Target, the tRNA threonylcarbamoyladenosine biosynthesis protein TsaE: MQIKLRNTEATEAFGAELSRLLPHKCLIFLKGQLGAGKTTLVRGLLRAFGHQGAVKSPTYTLVEEYMSNGRAVIHFDLYRLSDPEELEWIGINDYLDQDAVCLIEWPEMGEGFLPEPDLVLTLSVVGQERNLKVETSNLSVKNFLSSVIKQRHTAIL

Starting design, a 90-residue minibinder: GPTRADREELARIRAKLLALFERIAAAPPSDDPDRRRNRKFAPRIVRALREAGGDFEAMLSLLRYIKPPLRKIDPELYEQAKRFLARAAQ

Modelled complex:
């Protein structure tokens, strides 16, 4: 399924909608080029859970943990990962076993060391807009996207 | 902001971490996969600890990063770090 995100606010709004749709434990892969809006989407999700602080991608530390309103979020960025064995060293599976929404930016850098995700989000740049491709078996997300597409034919947030 | 007590406790944790990871980095090679990985990544941790120094926020970020591997490496230091982060990250 694909939708168009008109601007930064729409990307954040989609993140916020995910906070309503997702179970407490969910693995999300975030794909797309640098500047495509992956961290913007994460910020929207975190804001919706009640996080008020800065949201930066953990490019150098690989992982940041958040707890807001009884919801745990773990944000990974594997952009600078040169040795995927580091994922085993930091105990990636212990993070992924937690009752948390786990978001992994640049999951392709960890190929072979990551389990199958529940949701794959791919952002691509189209002028000032973003195209969002969504791959999931989650019915709440599928139903939300189908409703948006049906109403507007172009599924713009 | 951090209290003086928080800064002093974090400094003690940093000193223990430096001693620990310096020892791991200097350890002889091992066939044990866990020891091999610890030795492989320890020099990066030593460098990061030295660069962070007394920078409270940099040390918090680093402590969060190394807490998971610390669980198997030094369980007592892991529990100290975990308790500190629970208090300081409010």
């Amino acid at each position: 399924m694909q939708i168009k995100l008109r601007n930064t606010e729409a990307t954040e709004a989609f993140g916020a909608e995910l906070s309503r749709l997702l179970p407490h434990k969910c693995l999300i892969f975030l794909k797309g080029q640098l500047g495509a809006g992956k961290t913007t989407l994460v910020r929207g999700l975190l804001r919706a859970f009640g996080h008020q602080g800065a949201v930066k991608s953990p490019t150098y530390t690989l992982v940041e943990e958040y707890m807001s309103n009884g919801r745990a979020v773990i944000h990974f960025d594997l952009y600078r990962l040169s040795d995927p064995e580091e994922l085993e060293w930091i105990g990636i599976n212990d993070y992924l076993d937690q009752d948390a929404v786990c978001l992994i930016e640049w999951p392709e850098m960890g190929e072979g060391f990551l389990p199958e995700p529940d949701l794959v989000l791919t952002l691509s740049v189209v002028g000032q807009e973003r195209n969002l491709k969504v791959e999931t078996s989650n019915l709440s997300v599928k139903n939300f996207l189908s409703s948006v597409i049906k109403q507007r034919h172009t599924a713009i947030l | 902001g951090p209290t003086r007590a928080d800064r002093e406790e974090l400094a003690r944790i940093r000193a223990k971490l430096l001693a620990l990871f310096e020892r791991i980095a200097a350890a002889p090679p091992s066939d044990d996969p866990d020891r091999r990985r610890n030795r492989k990544f320890a020099p990066r941790i030593v460098r990061a600890l030295r660069e962070a120094g007394g920078d409270f926020e940099a040390m918090l970020s680093l402590l969060r990063y190394i807490k998971p591997p610390l669980r198997k490496i030094d369980p007592e230091l892991y529990e100290q770090a975990k308790r500190f982060l629970a208090r300081a990250a409010q």

The site on TsaE comprised the Y60–E65 loop and strand, together with a partly helical stretch from R80 to Y95. There, W89, I90 and Y95 offered nonpolar surface among the acidic D83, E85, E86, E88 and D94. In the starting binder, F21, F41, I45, Y65 and P69 gathered around target W89, while R37, K40 and R44 formed salt bridges with nearby acids. All structures and effects on binding were computed, and none was tested experimentally.

## Variant 1: F41L

The binder was altered by F41L, which loosened its predicted grip on the target. On binder helix 2, the F41 ring had rested against target E85, E86 and W89. The leucine variant could not be placed reliably, suggesting that a smaller, branched side chain was a poor substitute for the flat ring.

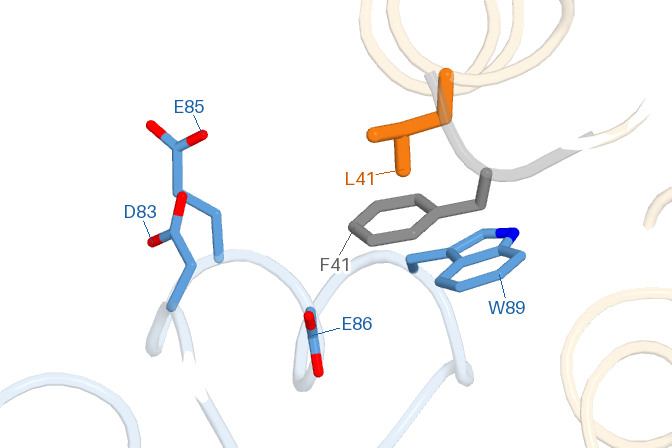
F41L beside target D83, E85, E86 and W89, with the old side chain in gray, the new one in orange and target residues in blue. Throughout, dashed lines are the polar contacts of just the one model drawn; the description keeps to bonds found in a majority of the models.

## Variant 2: R36Y

Following R36Y, predicted binding was essentially unaltered. Arginine and tyrosine both only grazed target E85 from helix 2, which may explain the tolerance. Neighboring binder R37 shifted its packing from target E85 to W89. The substitution was not retained.

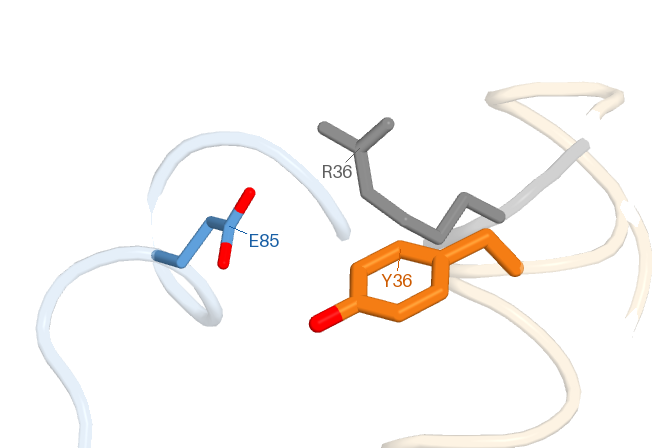
R36Y beside target E85.

## Variant 3: R36I/R44E/R71V

The R36I/R44E/R71V variant was predicted to engage the target less strongly than the starting design did, and it had no well-defined bound arrangement. Binder R36 and R71 had made only marginal contact with target E85 and D94, whereas R44 on helix 2 had formed a salt bridge with E86. Reversing that charge plausibly introduced repulsion, although R44E was not tested alone.

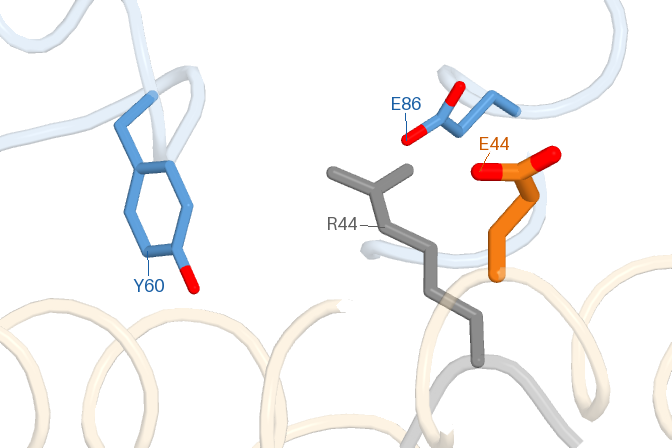
R44E beside target Y60 and E86.

## Variant 4: N38T

N38T had no clear consequence for modeled complex formation and was set aside. Threonine preserved the hydrogen bond from this helix 2 position to target W89, so one small polar residue apparently stood in for another. Binder R37 also gained contact with W89.

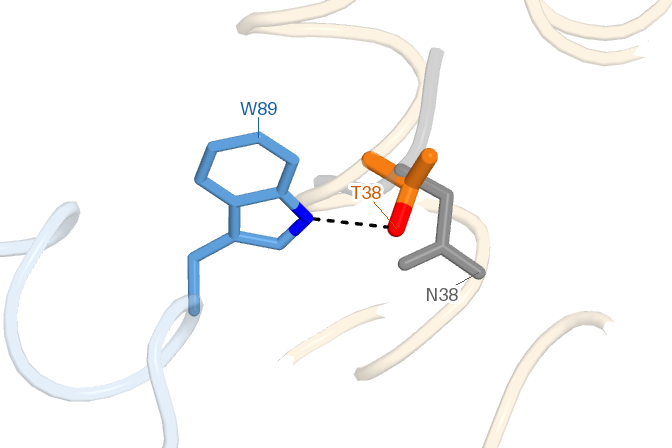
N38T beside target W89.

## Variant 5: F41M

The complex bearing F41M was predicted to be looser than the starting complex, and its geometry was uncertain. Methionine is hydrophobic and flexible but, like leucine, lacks the aromatic face that had met target E85, E86 and W89. Hydrophobicity alone therefore seemed insufficient here.

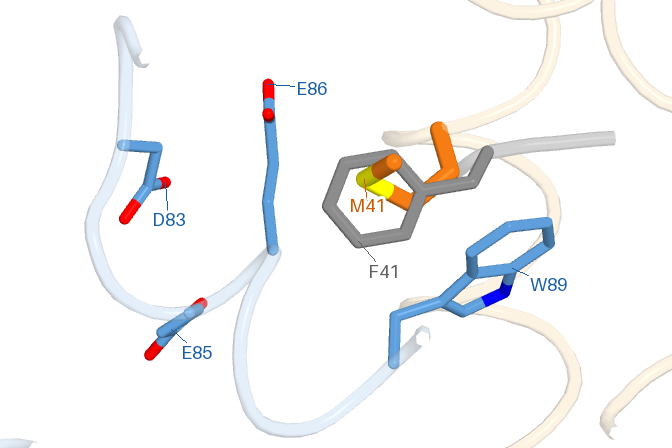
F41M beside target D83, E85, E86 and W89.

## Variant 6: R37K/R64I/P68I

Altering the binder by R37K/R64I/P68I greatly tightened its predicted grip, making this the best design so far. On helix 3, P68 had contacted only target Y95, whereas I68 also reached I90, G91 and D94. I64 remained peripheral, brushing target V63 and Y95. On helix 2, K37 kept the salt bridge to target E88, lost the one to E85 and added contact with W89.

Elsewhere, binder I66 met W89, and K67 and K72 paired with target E65 and D94. Broader nonpolar packing by I68 was a plausible contributor, but the substitutions were not separated.

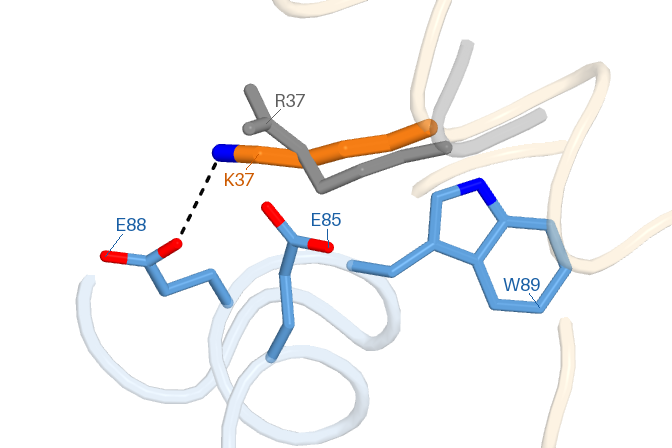
R37K beside target E85, E88 and W89.

## Variant 7: Y65L

Following Y65L, predicted binding was reduced relative to variant 6. From helix 3, Y65 had lain against target T61, L62, E86 and I90 and hydrogen-bonded to E86. Leucine contacted L62, V63 and I90 but could not supply that bond, and the salt bridge from binder K72 to target D94 also disappeared. New contacts, including a backbone hydrogen bond from binder I64 to target Y95, apparently did not compensate.

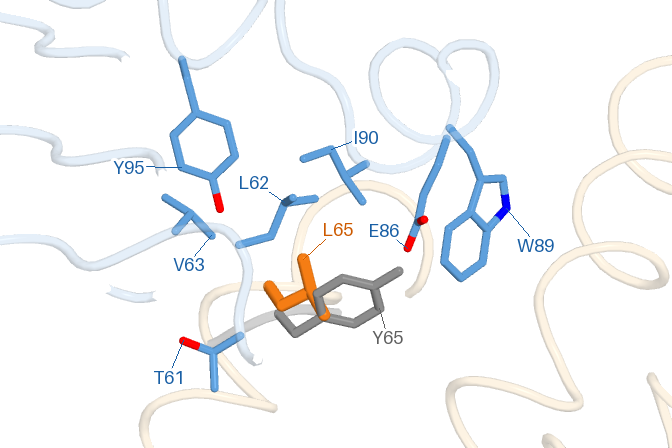
Y65L among target T61, L62, V63, E86, W89, I90 and Y95.

## Variant 8: S61R

The S61R variant was predicted to engage the target about as strongly as the best design so far and was not kept. Serine on helix 3 had scarcely reached target T61. The longer arginine settled against it, without evident benefit.

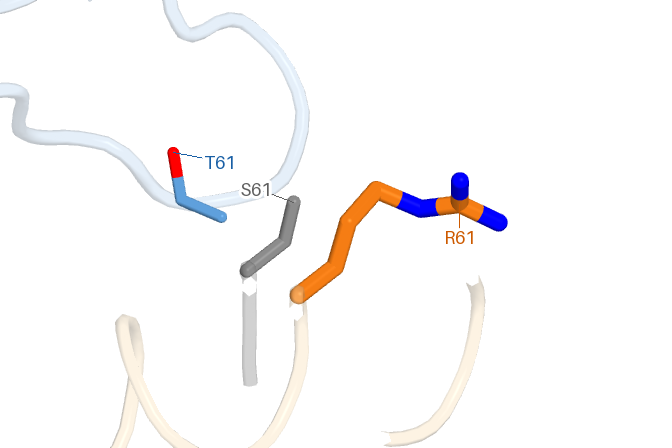
S61R beside target T61.

## Variant 9: I45L

I45L brought a gain in modeled complex formation and was carried forward. I45 on helix 2 had touched target W89, yet leucine made no persistent target contact. Instead, binder S61 met target T61 and hydrogen-bonded to E64, and binder I64 also contacted E64, while the K72 salt bridge to target D94 was lost. Leucine may have adjusted how the helices sat on the target, but its own contacts did not explain the gain.

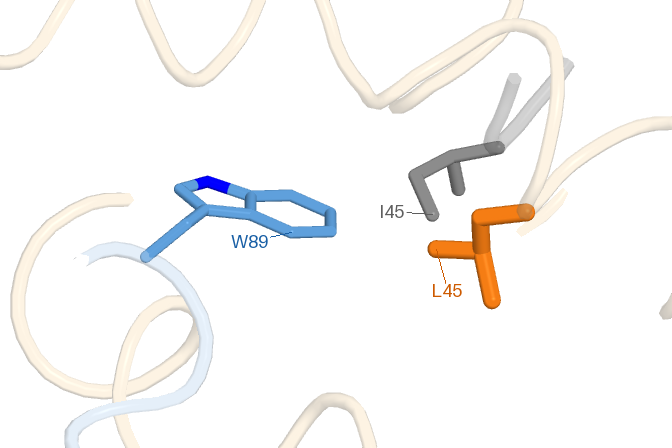
I45L beside target W89.

## Variant 10: F41W/L62I/I68V

The complex bearing F41W/L62I/I68V was predicted to be far looser than that of variant 9. Binder W41 retained contact with target D83, E86 and W89 but lost E85. On helix 3, the shorter V68 no longer reached target D94, and position 62 lost its faint contact with target T61. An oversized ring or reduced packing at 68 could have impaired the fit, though neither was isolated.

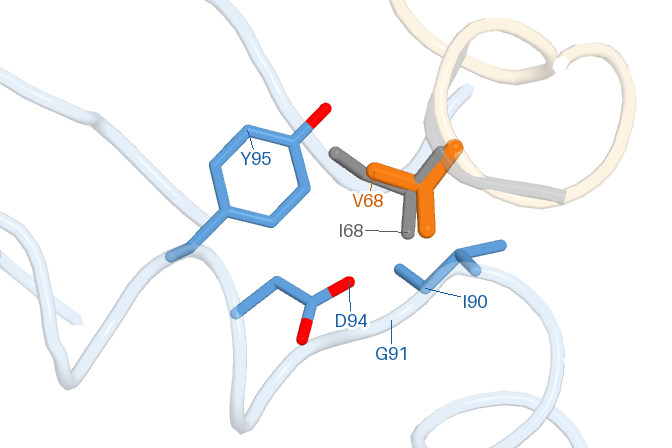
I68V beside target I90, G91, D94 and Y95.

## Variant 11: E51N/I64R/I68D

The binder was altered by E51N/I64R/I68D, and its predicted grip loosened sharply. D68 gave up the isoleucine's packing against target I90, G91, D94 and Y95 and placed a negative charge near D94. R64 kept the backbone hydrogen bond to Y95 but lost contact with target V63, E64 and E65. On helix 2, position 51 lost only a glancing contact with target Y60. Lost packing and charge repulsion probably acted together.

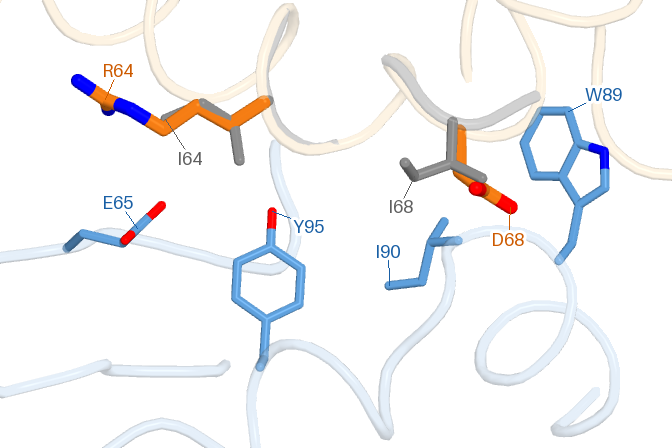
I68D and I64R near target E65, W89, I90 and Y95, with the old binder laid onto the new pose.

## Variant 12: F41Q/P69A/R71E

Following F41Q/P69A/R71E, predicted binding was greatly reduced, and no dependable binding mode emerged. The substitutions removed the F41 ring, trimmed a helix 3 proline that had touched target W89 and I90, and reversed a charge that had paired with target D94. Any of these could have contributed.

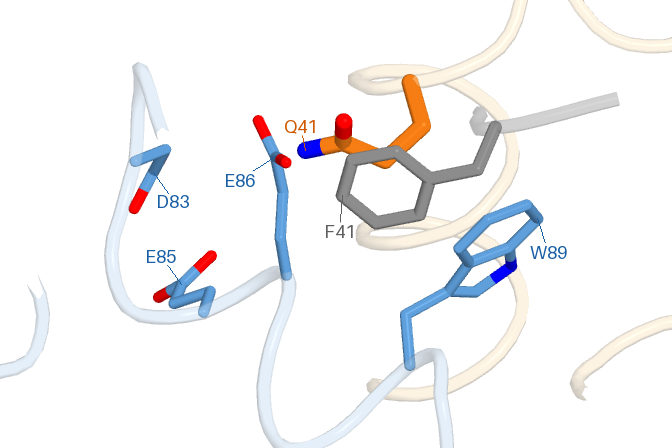
F41Q beside target D83, E85, E86 and W89.

## Variant 13: K37L/N38K/S61D

The K37L/N38K/S61D variant was predicted to engage the target about as strongly as the best design so far and was not adopted. L37 traded the salt bridge with target E88 for packing, and K38 did likewise with the hydrogen bond to W89. D61 lost the hydrogen bond to target E64 but touched Y60 as well as T61.

Binder I64 shifted from target V63–E65 to T61, while binder F21 met W89 and K72 paired with D94. These gains and losses may have canceled out.

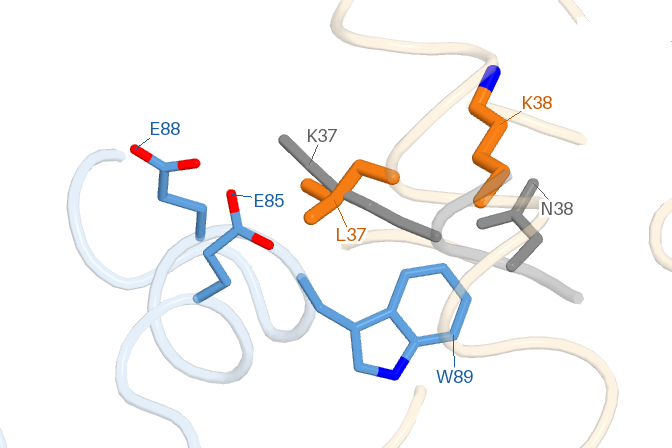
K37L and N38K beside target E85, E88 and W89.

## Variant 14: Y65I

Y65I caused a large loss in modeled complex formation and left the binder's placement unresolved. Tyrosine had spanned target T61, L62, W89 and I90 while hydrogen-bonding to E86. As with leucine, the missing ring and hydroxyl offered a likely explanation. Isoleucine's branching near the backbone may also have suited the helix less well.

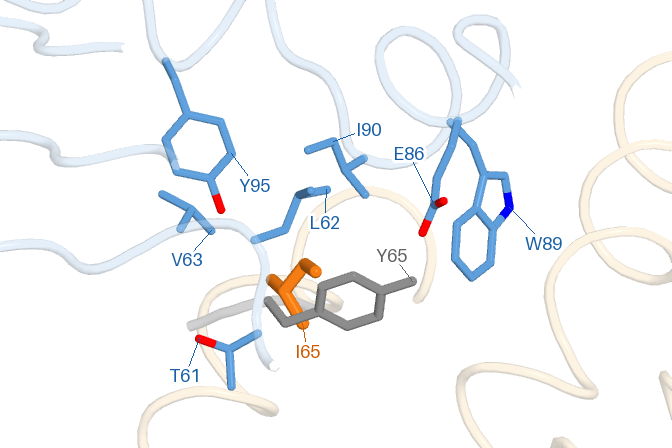
Y65I among target T61, L62, V63, E86, W89, I90 and Y95.

## Variant 15: F41K

The complex bearing F41K was predicted to be far looser than that of the best design so far, with no reliable bound structure. Although target D83, E85 and E86 lay close by, a positive charge apparently could not replace phenylalanine's packing against them and W89.

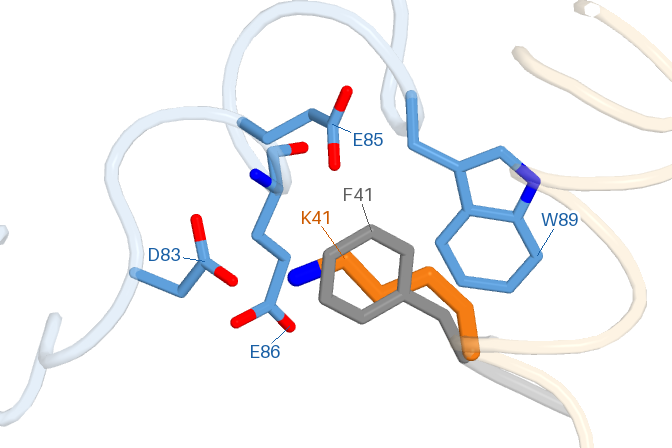
F41K near target D83, E85, E86 and W89, with the variant laid onto the earlier design's pose.

## Final design and target preferences

The best design overall was variant 9, which carried R37K/I45L/R64I/P68I and was predicted to bind far more strongly than the starting design, through a confidently modeled interface.

Final sequence: GPTRADREELARIRAKLLALFERIAAAPPSDDPDRRKNRKFAPRLVRALREAGGDFEAMLSLLIYIKIPLRKIDPELYEQAKRFLARAAQ

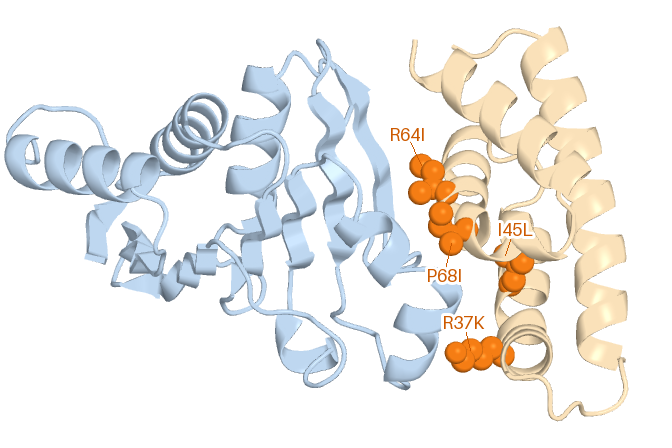
The final complex, with the target in pale blue, the binder in pale orange and side chains that differ from the start as orange spheres.

The predictions favored a binder whose helices 2 and 3 presented closely fitting nonpolar side chains to target W89, I90 and Y95. The clearest preferences were phenylalanine at binder position 41 and tyrosine at 65, which combined ring packing with a hydrogen bond to target E86. Leucine was preferred to isoleucine at 45, apparently for indirect reasons. Isoleucines at 64 and 68 covered target V63–E65 and the I90–Y95 patch, although their support came only from combined substitutions.

Around this core, binder K37, K40, R44, K67 and R71 complemented the target's acids, while positions 36, 37, 38 and 61 tolerated some change. The predictions disfavored nonaromatic residues at 41 and 65. Less certainly, they also argued against tryptophan at 41, a shorter side chain at 68, and acidic residues at 44, 68 or 71, where the binder faced target E86 and D94.